Designing a minibinder against a Rieske domain-containing protein

The target is a Rieske domain-containing protein from Alphaproteobacteria, shown here as what may be a single domain: MSEVWHSVCARDEVQAGAMLPIEIGDMHIAVYNVDDEYFATDNICTHGFALLTDGFLDGDSVECALHGGCFNIRTGKALCEPVDVDLRTFRTRLVDDRVEVCIDGA

The starting design is an 80-residue minibinder: SLFERMREYWLLLKRNFSRELAREFLEFVREVAREIGEEEAREIFREVARLVENPDSSENEIGRGFFRFYRRFLAIEAAQ

The site on the target includes helical residues T53 and D54, strand residues F56, D58 and E63, and loop residues G55, A65, L66 and H67. From binder helix 1, R7 forms a salt bridge with target D54, L11 rests against that same residue, and W10 and K14 hydrogen-bond to the target backbone. Binder helix 4 lies across target F56, D58, E63 and A65.

None of these binders has been made or tested, so every structure and every effect on binding is a prediction. Each variant is built on the best design so far, the incumbent, and compared with it.

1. Problem: Binder G63, in helix 4, only grazes target F56. What does G63→L do? Solution: It is predicted to strengthen binding greatly, and the variant becomes the incumbent. L63 now packs against the ring of target F56. The likely gain is burial of a hydrophobic surface that glycine cannot cover, and leucine's greater preference for a helix may also contribute.

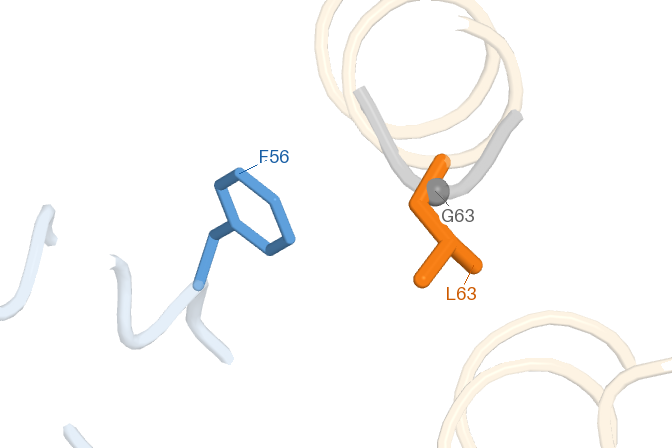
G63→L beside target F56, with the old side chain in gray, the new one in orange and the target residue in blue. Throughout, dashed lines are the polar contacts of just the one model drawn; the discussion ignores those that don't recur across predictions.

2. Problem: Binder Y70, in helix 4, rests on target A65. What happens when Y70→F removes its hydroxyl? Solution: The calculation disfavors the substitution, and Y70 stays. F70 still meets target A65, so the contacts do not explain the loss. Perhaps the hydroxyl suits a partly exposed position better than a bare ring does.

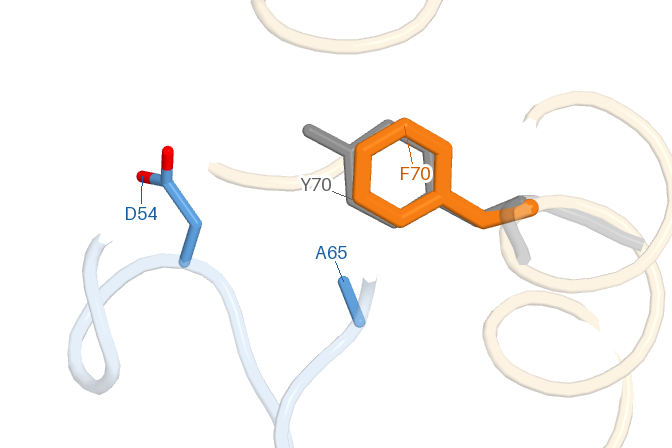
Y70→F, shown with target D54 and A65.

3. Problem: Binder R68, in helix 4, makes no lasting contact with the target. How does the charge reversal R68→E fare? Solution: It is predicted to be harmless but brings no gain, so the incumbent stands. E68 sits near the like-charged target E63, and binder R7 loses its packing against target D54. Either both effects are minor or something else offsets them.

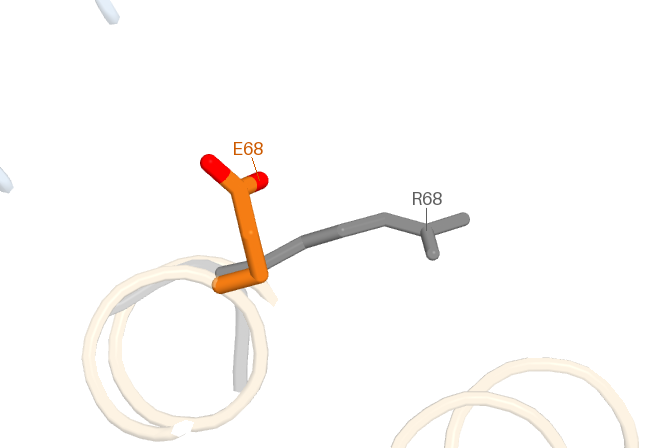
R68→E, with no target residue near enough to be drawn.

4. Problem: Binder I76, also in helix 4, has no steady partner on the target. Does shortening it by I76→V matter? Solution: Predicted binding is about the same, and I76 is retained. Valine likewise stays clear of the target, which probably explains the indifference. The packing of binder R7 against target D54 again disappears without an evident cost.

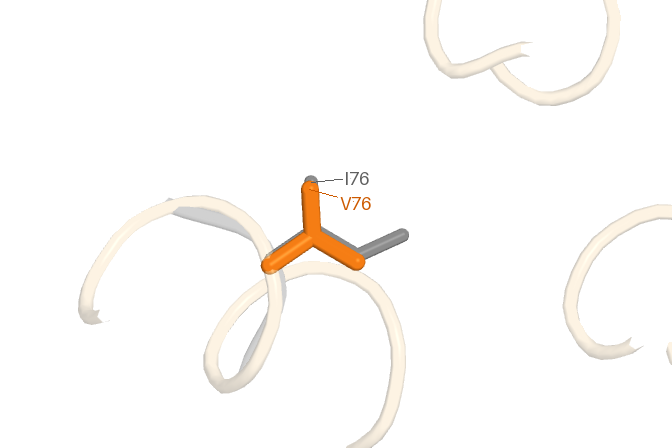
I76→V, with no target residue within drawing range.

5. Problem: Binder A78, near the end of helix 4, does not engage the target. What comes of A78→E? Solution: The substitution is predicted to be helpful and joins the incumbent. E78 forms a hydrogen bond with target H67. The longer, polar side chain apparently extends the interface to a loop residue beyond the reach of alanine.

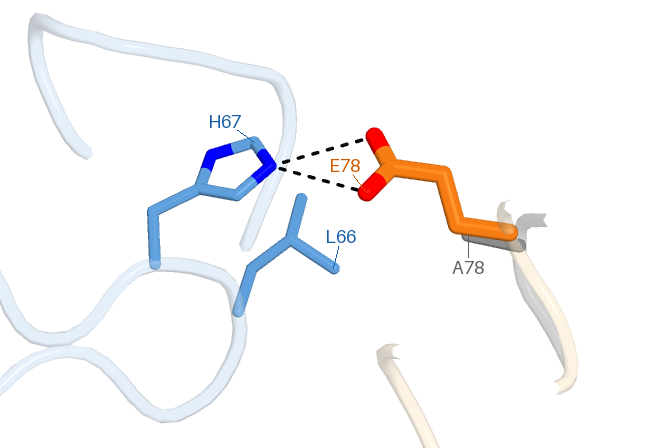
A78→E, shown with target L66 and H67.

6. Problem: With E78 in place, binder Y70 still lies against target A65. How does Y70→F fare in this setting? Solution: It is again predicted to weaken binding and is set aside. The ring keeps its contact with target A65, as before. The same result in two backgrounds suggests that the hydroxyl contributes something, although no partner for it is evident on the target.

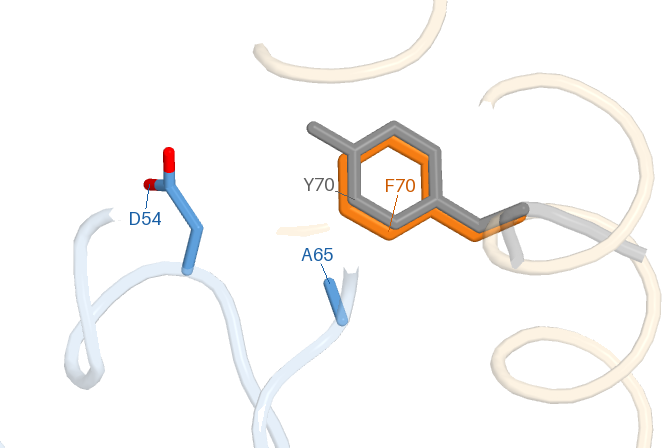
Y70→F in this variant, with target D54 and A65.

7. Problem: Binder E38, in a loop, and R68 have no steady target contacts, while R71, in helix 4, forms a salt bridge with target E63 and touches target A65. What follows from E38→D, R68→E and R71→K together? Solution: The combination is favored by the calculation, and all three substitutions are carried forward. K71 preserves both interactions and also packs against target E63. D38 stays off the target, E68 lies near the negative charge of target E63, and binder L74 loses a contact with target L66. A better fit of lysine is plausible, since R68→E alone is neutral in an earlier background, but the credit cannot be assigned to one substitution.

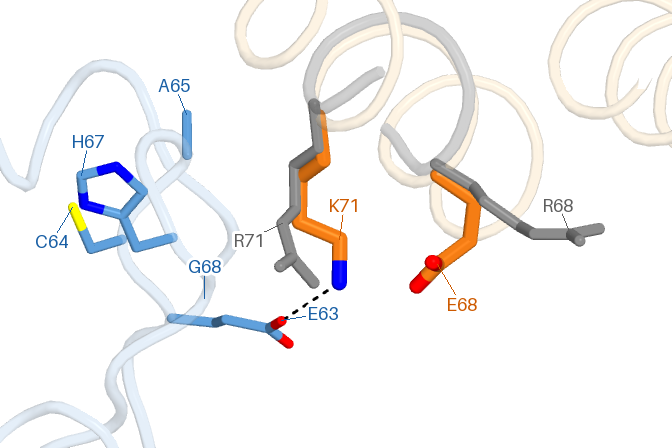
R71→K and R68→E, shown with target E63, C64, A65, H67 and G68.

8. Problem: Binder N16 sits in a loop and has no regular contact with the target. What is the effect of adding a negative charge through N16→D? Solution: The calculation is essentially indifferent, and the incumbent keeps N16. Aspartate finds no target partner either, so its charge is probably too far from the acidic site to matter.

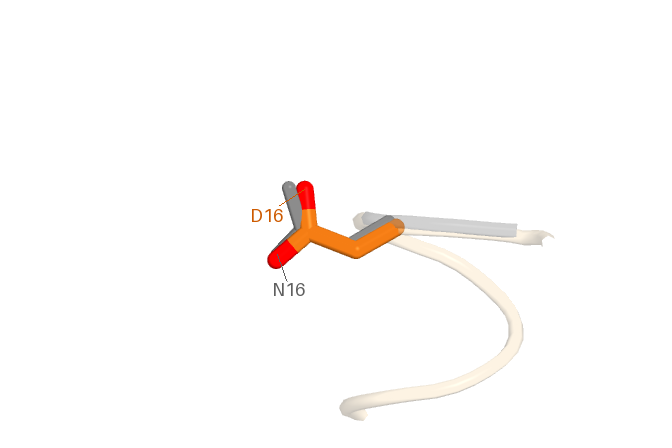
N16→D, with no target residue close enough to appear.

9. Problem: Binder N60, in helix 4, brushes target F56 and D58. How does N60→L change matters? Solution: It is predicted to be harmful, so N60 remains. L60 packs against target F56 but no longer brushes D58. A polar side chain may be better suited beside that carboxylate, or may better support the binder's own helix. Leucine reaches the same target ring from binder positions 60 and 63 with opposite results, so a new contact does not guarantee a gain.

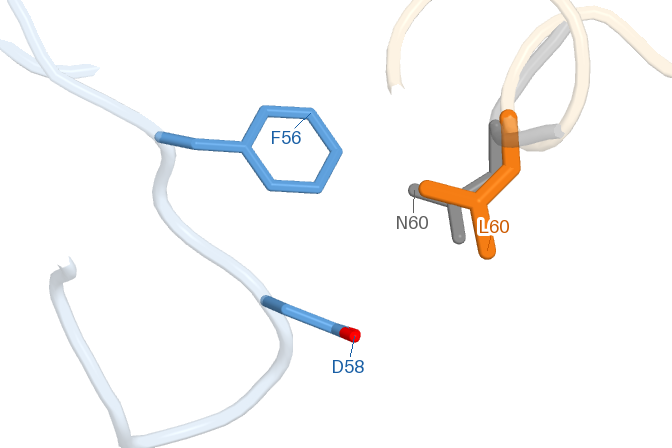
N60→L, shown with target F56 and D58.

10. Problem: Binder L11, in helix 1, touches target D54; binder L63 covers target F56; and binder K71 pairs with target E63 and rests on A65. What do L11→F, L63→I and K71→S do together? Solution: The calculation strongly disfavors the variant, and it is dropped. No reliable bound arrangement emerges, so the new contacts cannot be described. Serine cannot supply a salt bridge, and the other two substitutions reshape packing side chains, but their shares of the loss cannot be separated here.

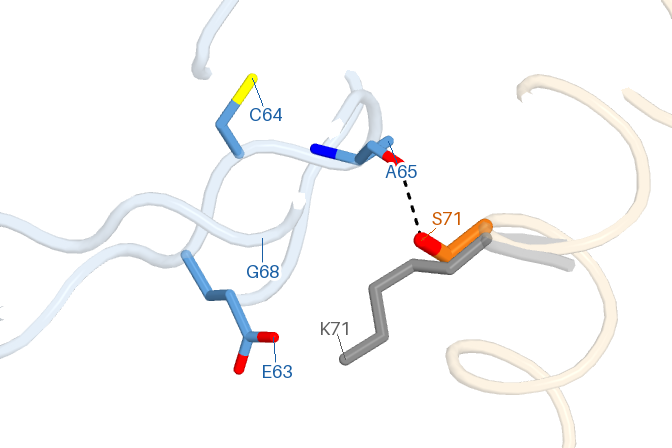
K71→S, shown with target E63, C64, A65 and G68.

11. Problem: Binder E39 and R42, in helix 3, and E77, in helix 4, all lack steady target contacts. What results from E39→P, R42→E and E77→L? Solution: Together they are predicted to be harmless, with no advantage, and none is adopted. The new side chains also stay out of the interface. Proline often disrupts a helix, but position 39 lies at the start of one, where it is probably easier to accommodate.

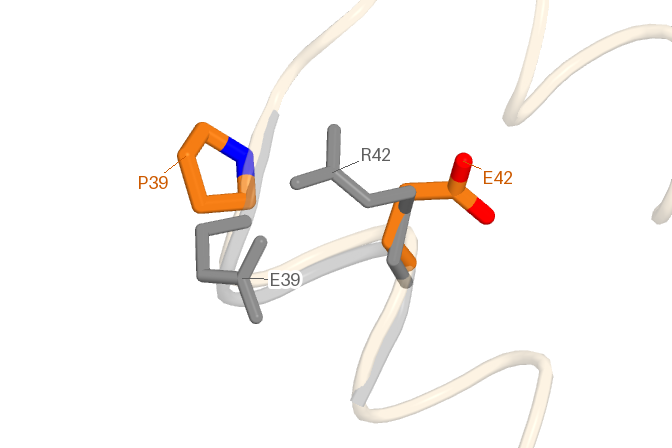
E39→P and R42→E, with no target residue near enough to show.

12. Problem: Along binder helix 4, K71 bridges to target E63, both K71 and L74 touch target A65, and E78 hydrogen-bonds to and lies against target H67. How does the design respond to K71→L, L74→K and E78→D? Solution: The set is predicted to weaken binding sharply, and the incumbent is unchanged. The variant cannot be placed on the target with confidence. Removing a salt bridge, putting charge on a nonpolar contact and shortening a hydrogen-bonding side chain could each contribute.

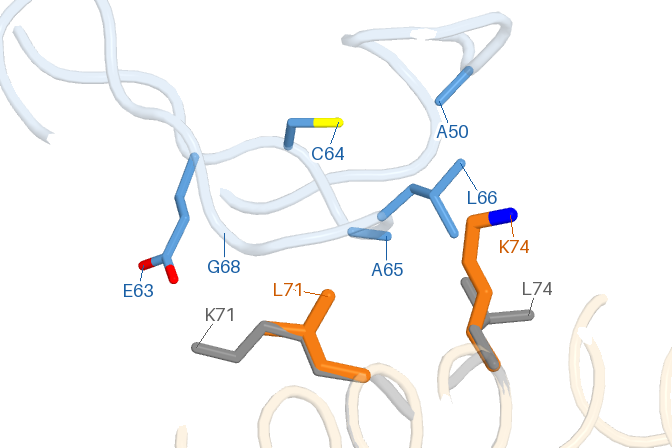
K71→L and L74→K, with the variant laid onto the earlier design's pose near target residues including E63, A65 and L66.

13. Problem: Binder L11 meets target D54, and binder N60 lightly touches target F56 and D58. Binder F67, in helix 4, nestles among target G55, F56, E63 and A65. What about L11→F, N60→S and F67→Y together? Solution: This combination is predicted to be very harmful and is not kept. Its placement is too uncertain for contacts to be read. L11→F has now appeared in two strongly disfavored variants, but always in company, so its own effect is unknown.

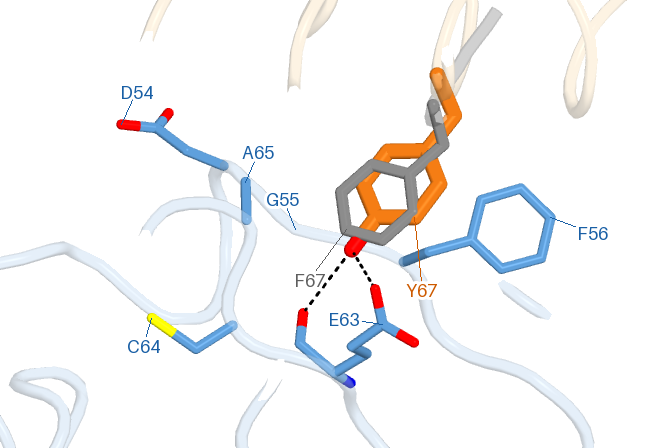
F67→Y, shown with target D54, G55, F56, E63, C64 and A65.

14. Problem: Binder L63 lies against target F56. What does L63→I do on its own? Solution: It is disfavored by the calculation, and leucine stays. I63 still reaches target F56, while binder E68 is no longer close to target E63. Neither observation accounts for the loss. Isoleucine branches nearer the backbone, which may fit the ring less well and is generally less favorable in a helix. The penalty is smaller than in variant 10, suggesting that the other substitutions there add to the damage.

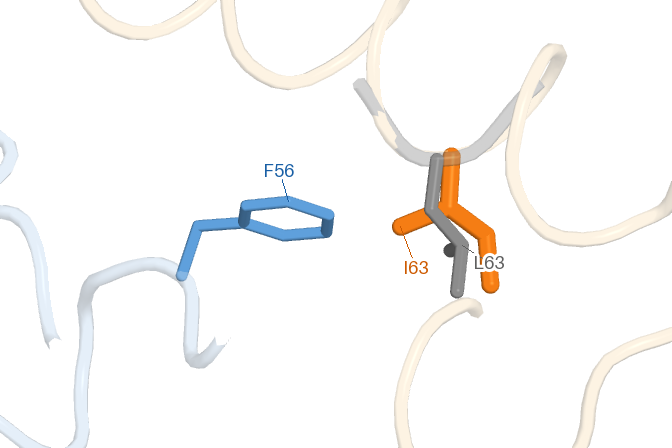
L63→I beside target F56.

15. Problem: Binder F67 contacts target G55, F56, E63 and A65. What happens when F67→Y alone adds a hydroxyl? Solution: It is predicted to weaken binding greatly, so F67 is retained. Y67 keeps those neighbors and even hydrogen-bonds to both the backbone and the side chain of target E63. However, binder L63 loses its packing against target F56, binder R64 loses a salt bridge with target E63, and binder E68 no longer sits near that glutamate. Making room for the hydroxyl probably shifts the interface at a cost the new bonds cannot repay. This substitution could explain much of the loss in variant 13.

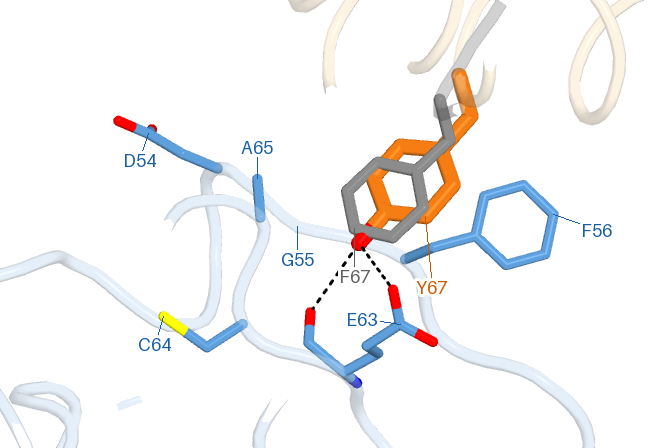
F67→Y among target D54, G55, F56, E63, C64 and A65.

16. Problem: Binder W10, in helix 1, hydrogen-bonds to the backbone of target D54 and leans on target F56. Binder F67 sits among target G55, F56, E63 and A65, and binder E78 engages target H67. What do W10→M, F67→V and E78→L produce? Solution: The variant is strongly disfavored by the calculation and is discarded. No dependable model of the complex results. Losing two aromatic rings and two hydrogen-bonding groups is a likely cause, though no single substitution can be blamed.

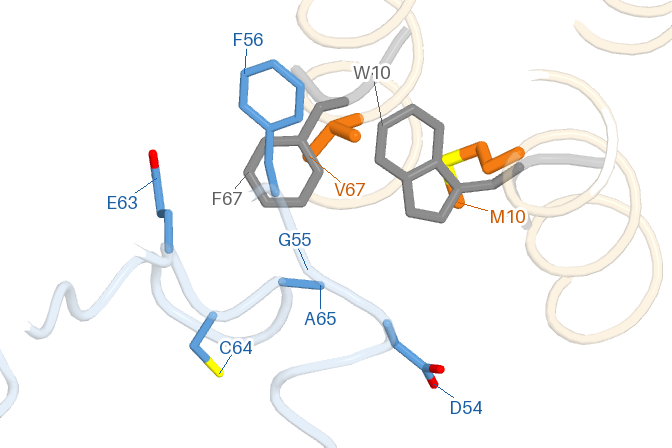
F67→V and W10→M, with the variant laid onto the earlier design's pose beside target D54, G55, F56, E63, C64 and A65.

The best design is variant 7, which carries E38→D, G63→L, R68→E, R71→K and A78→E. The calculation strongly favors it over the start, and its interface is modelled with confidence. Its sequence is: SLFERMREYWLLLKRNFSRELAREFLEFVREVAREIGDEEAREIFREVARLVENPDSSENEILRGFFEFYKRFLAIEEAQ

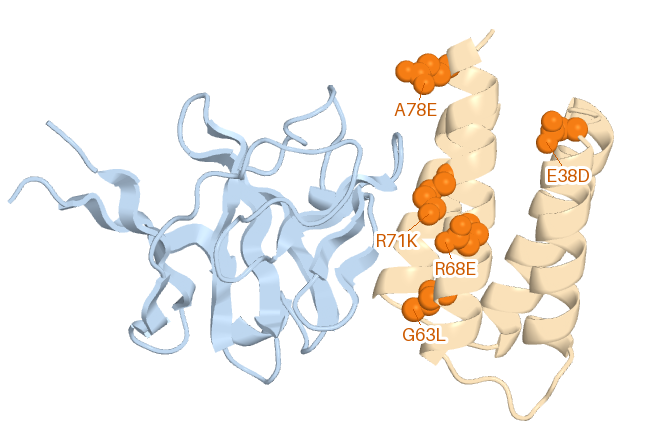
The whole final complex, with the target in pale blue, the binder in pale orange and the side chains that differ from the start as orange spheres.

The predictions favor a binder with a closely fitted nonpolar center over target F56 and A65. Binder position 63 does best with leucine, ahead of both glycine and isoleucine. Position 67 strongly prefers phenylalanine to tyrosine, whereas position 70 prefers tyrosine to phenylalanine. Binder W10, L11 and L74 complete the packing, though none is varied alone.

Around that center, the favored design offers polar partners. Binder R7 pairs with target D54, binder R64 with target D58 and E63, and binder K71 with target E63, while binder W10 and K14 hold the target backbone. Glutamate at binder position 78 reaches target H67 and is predicted to help in its own right.

The calculations argue against leucine in place of binder N60, against adding a hydroxyl at 67 or removing the one at 70, and against the combinations tried that replace several packing or polar contacts at once. Variants that change only residues away from the interface leave predicted binding about where it is.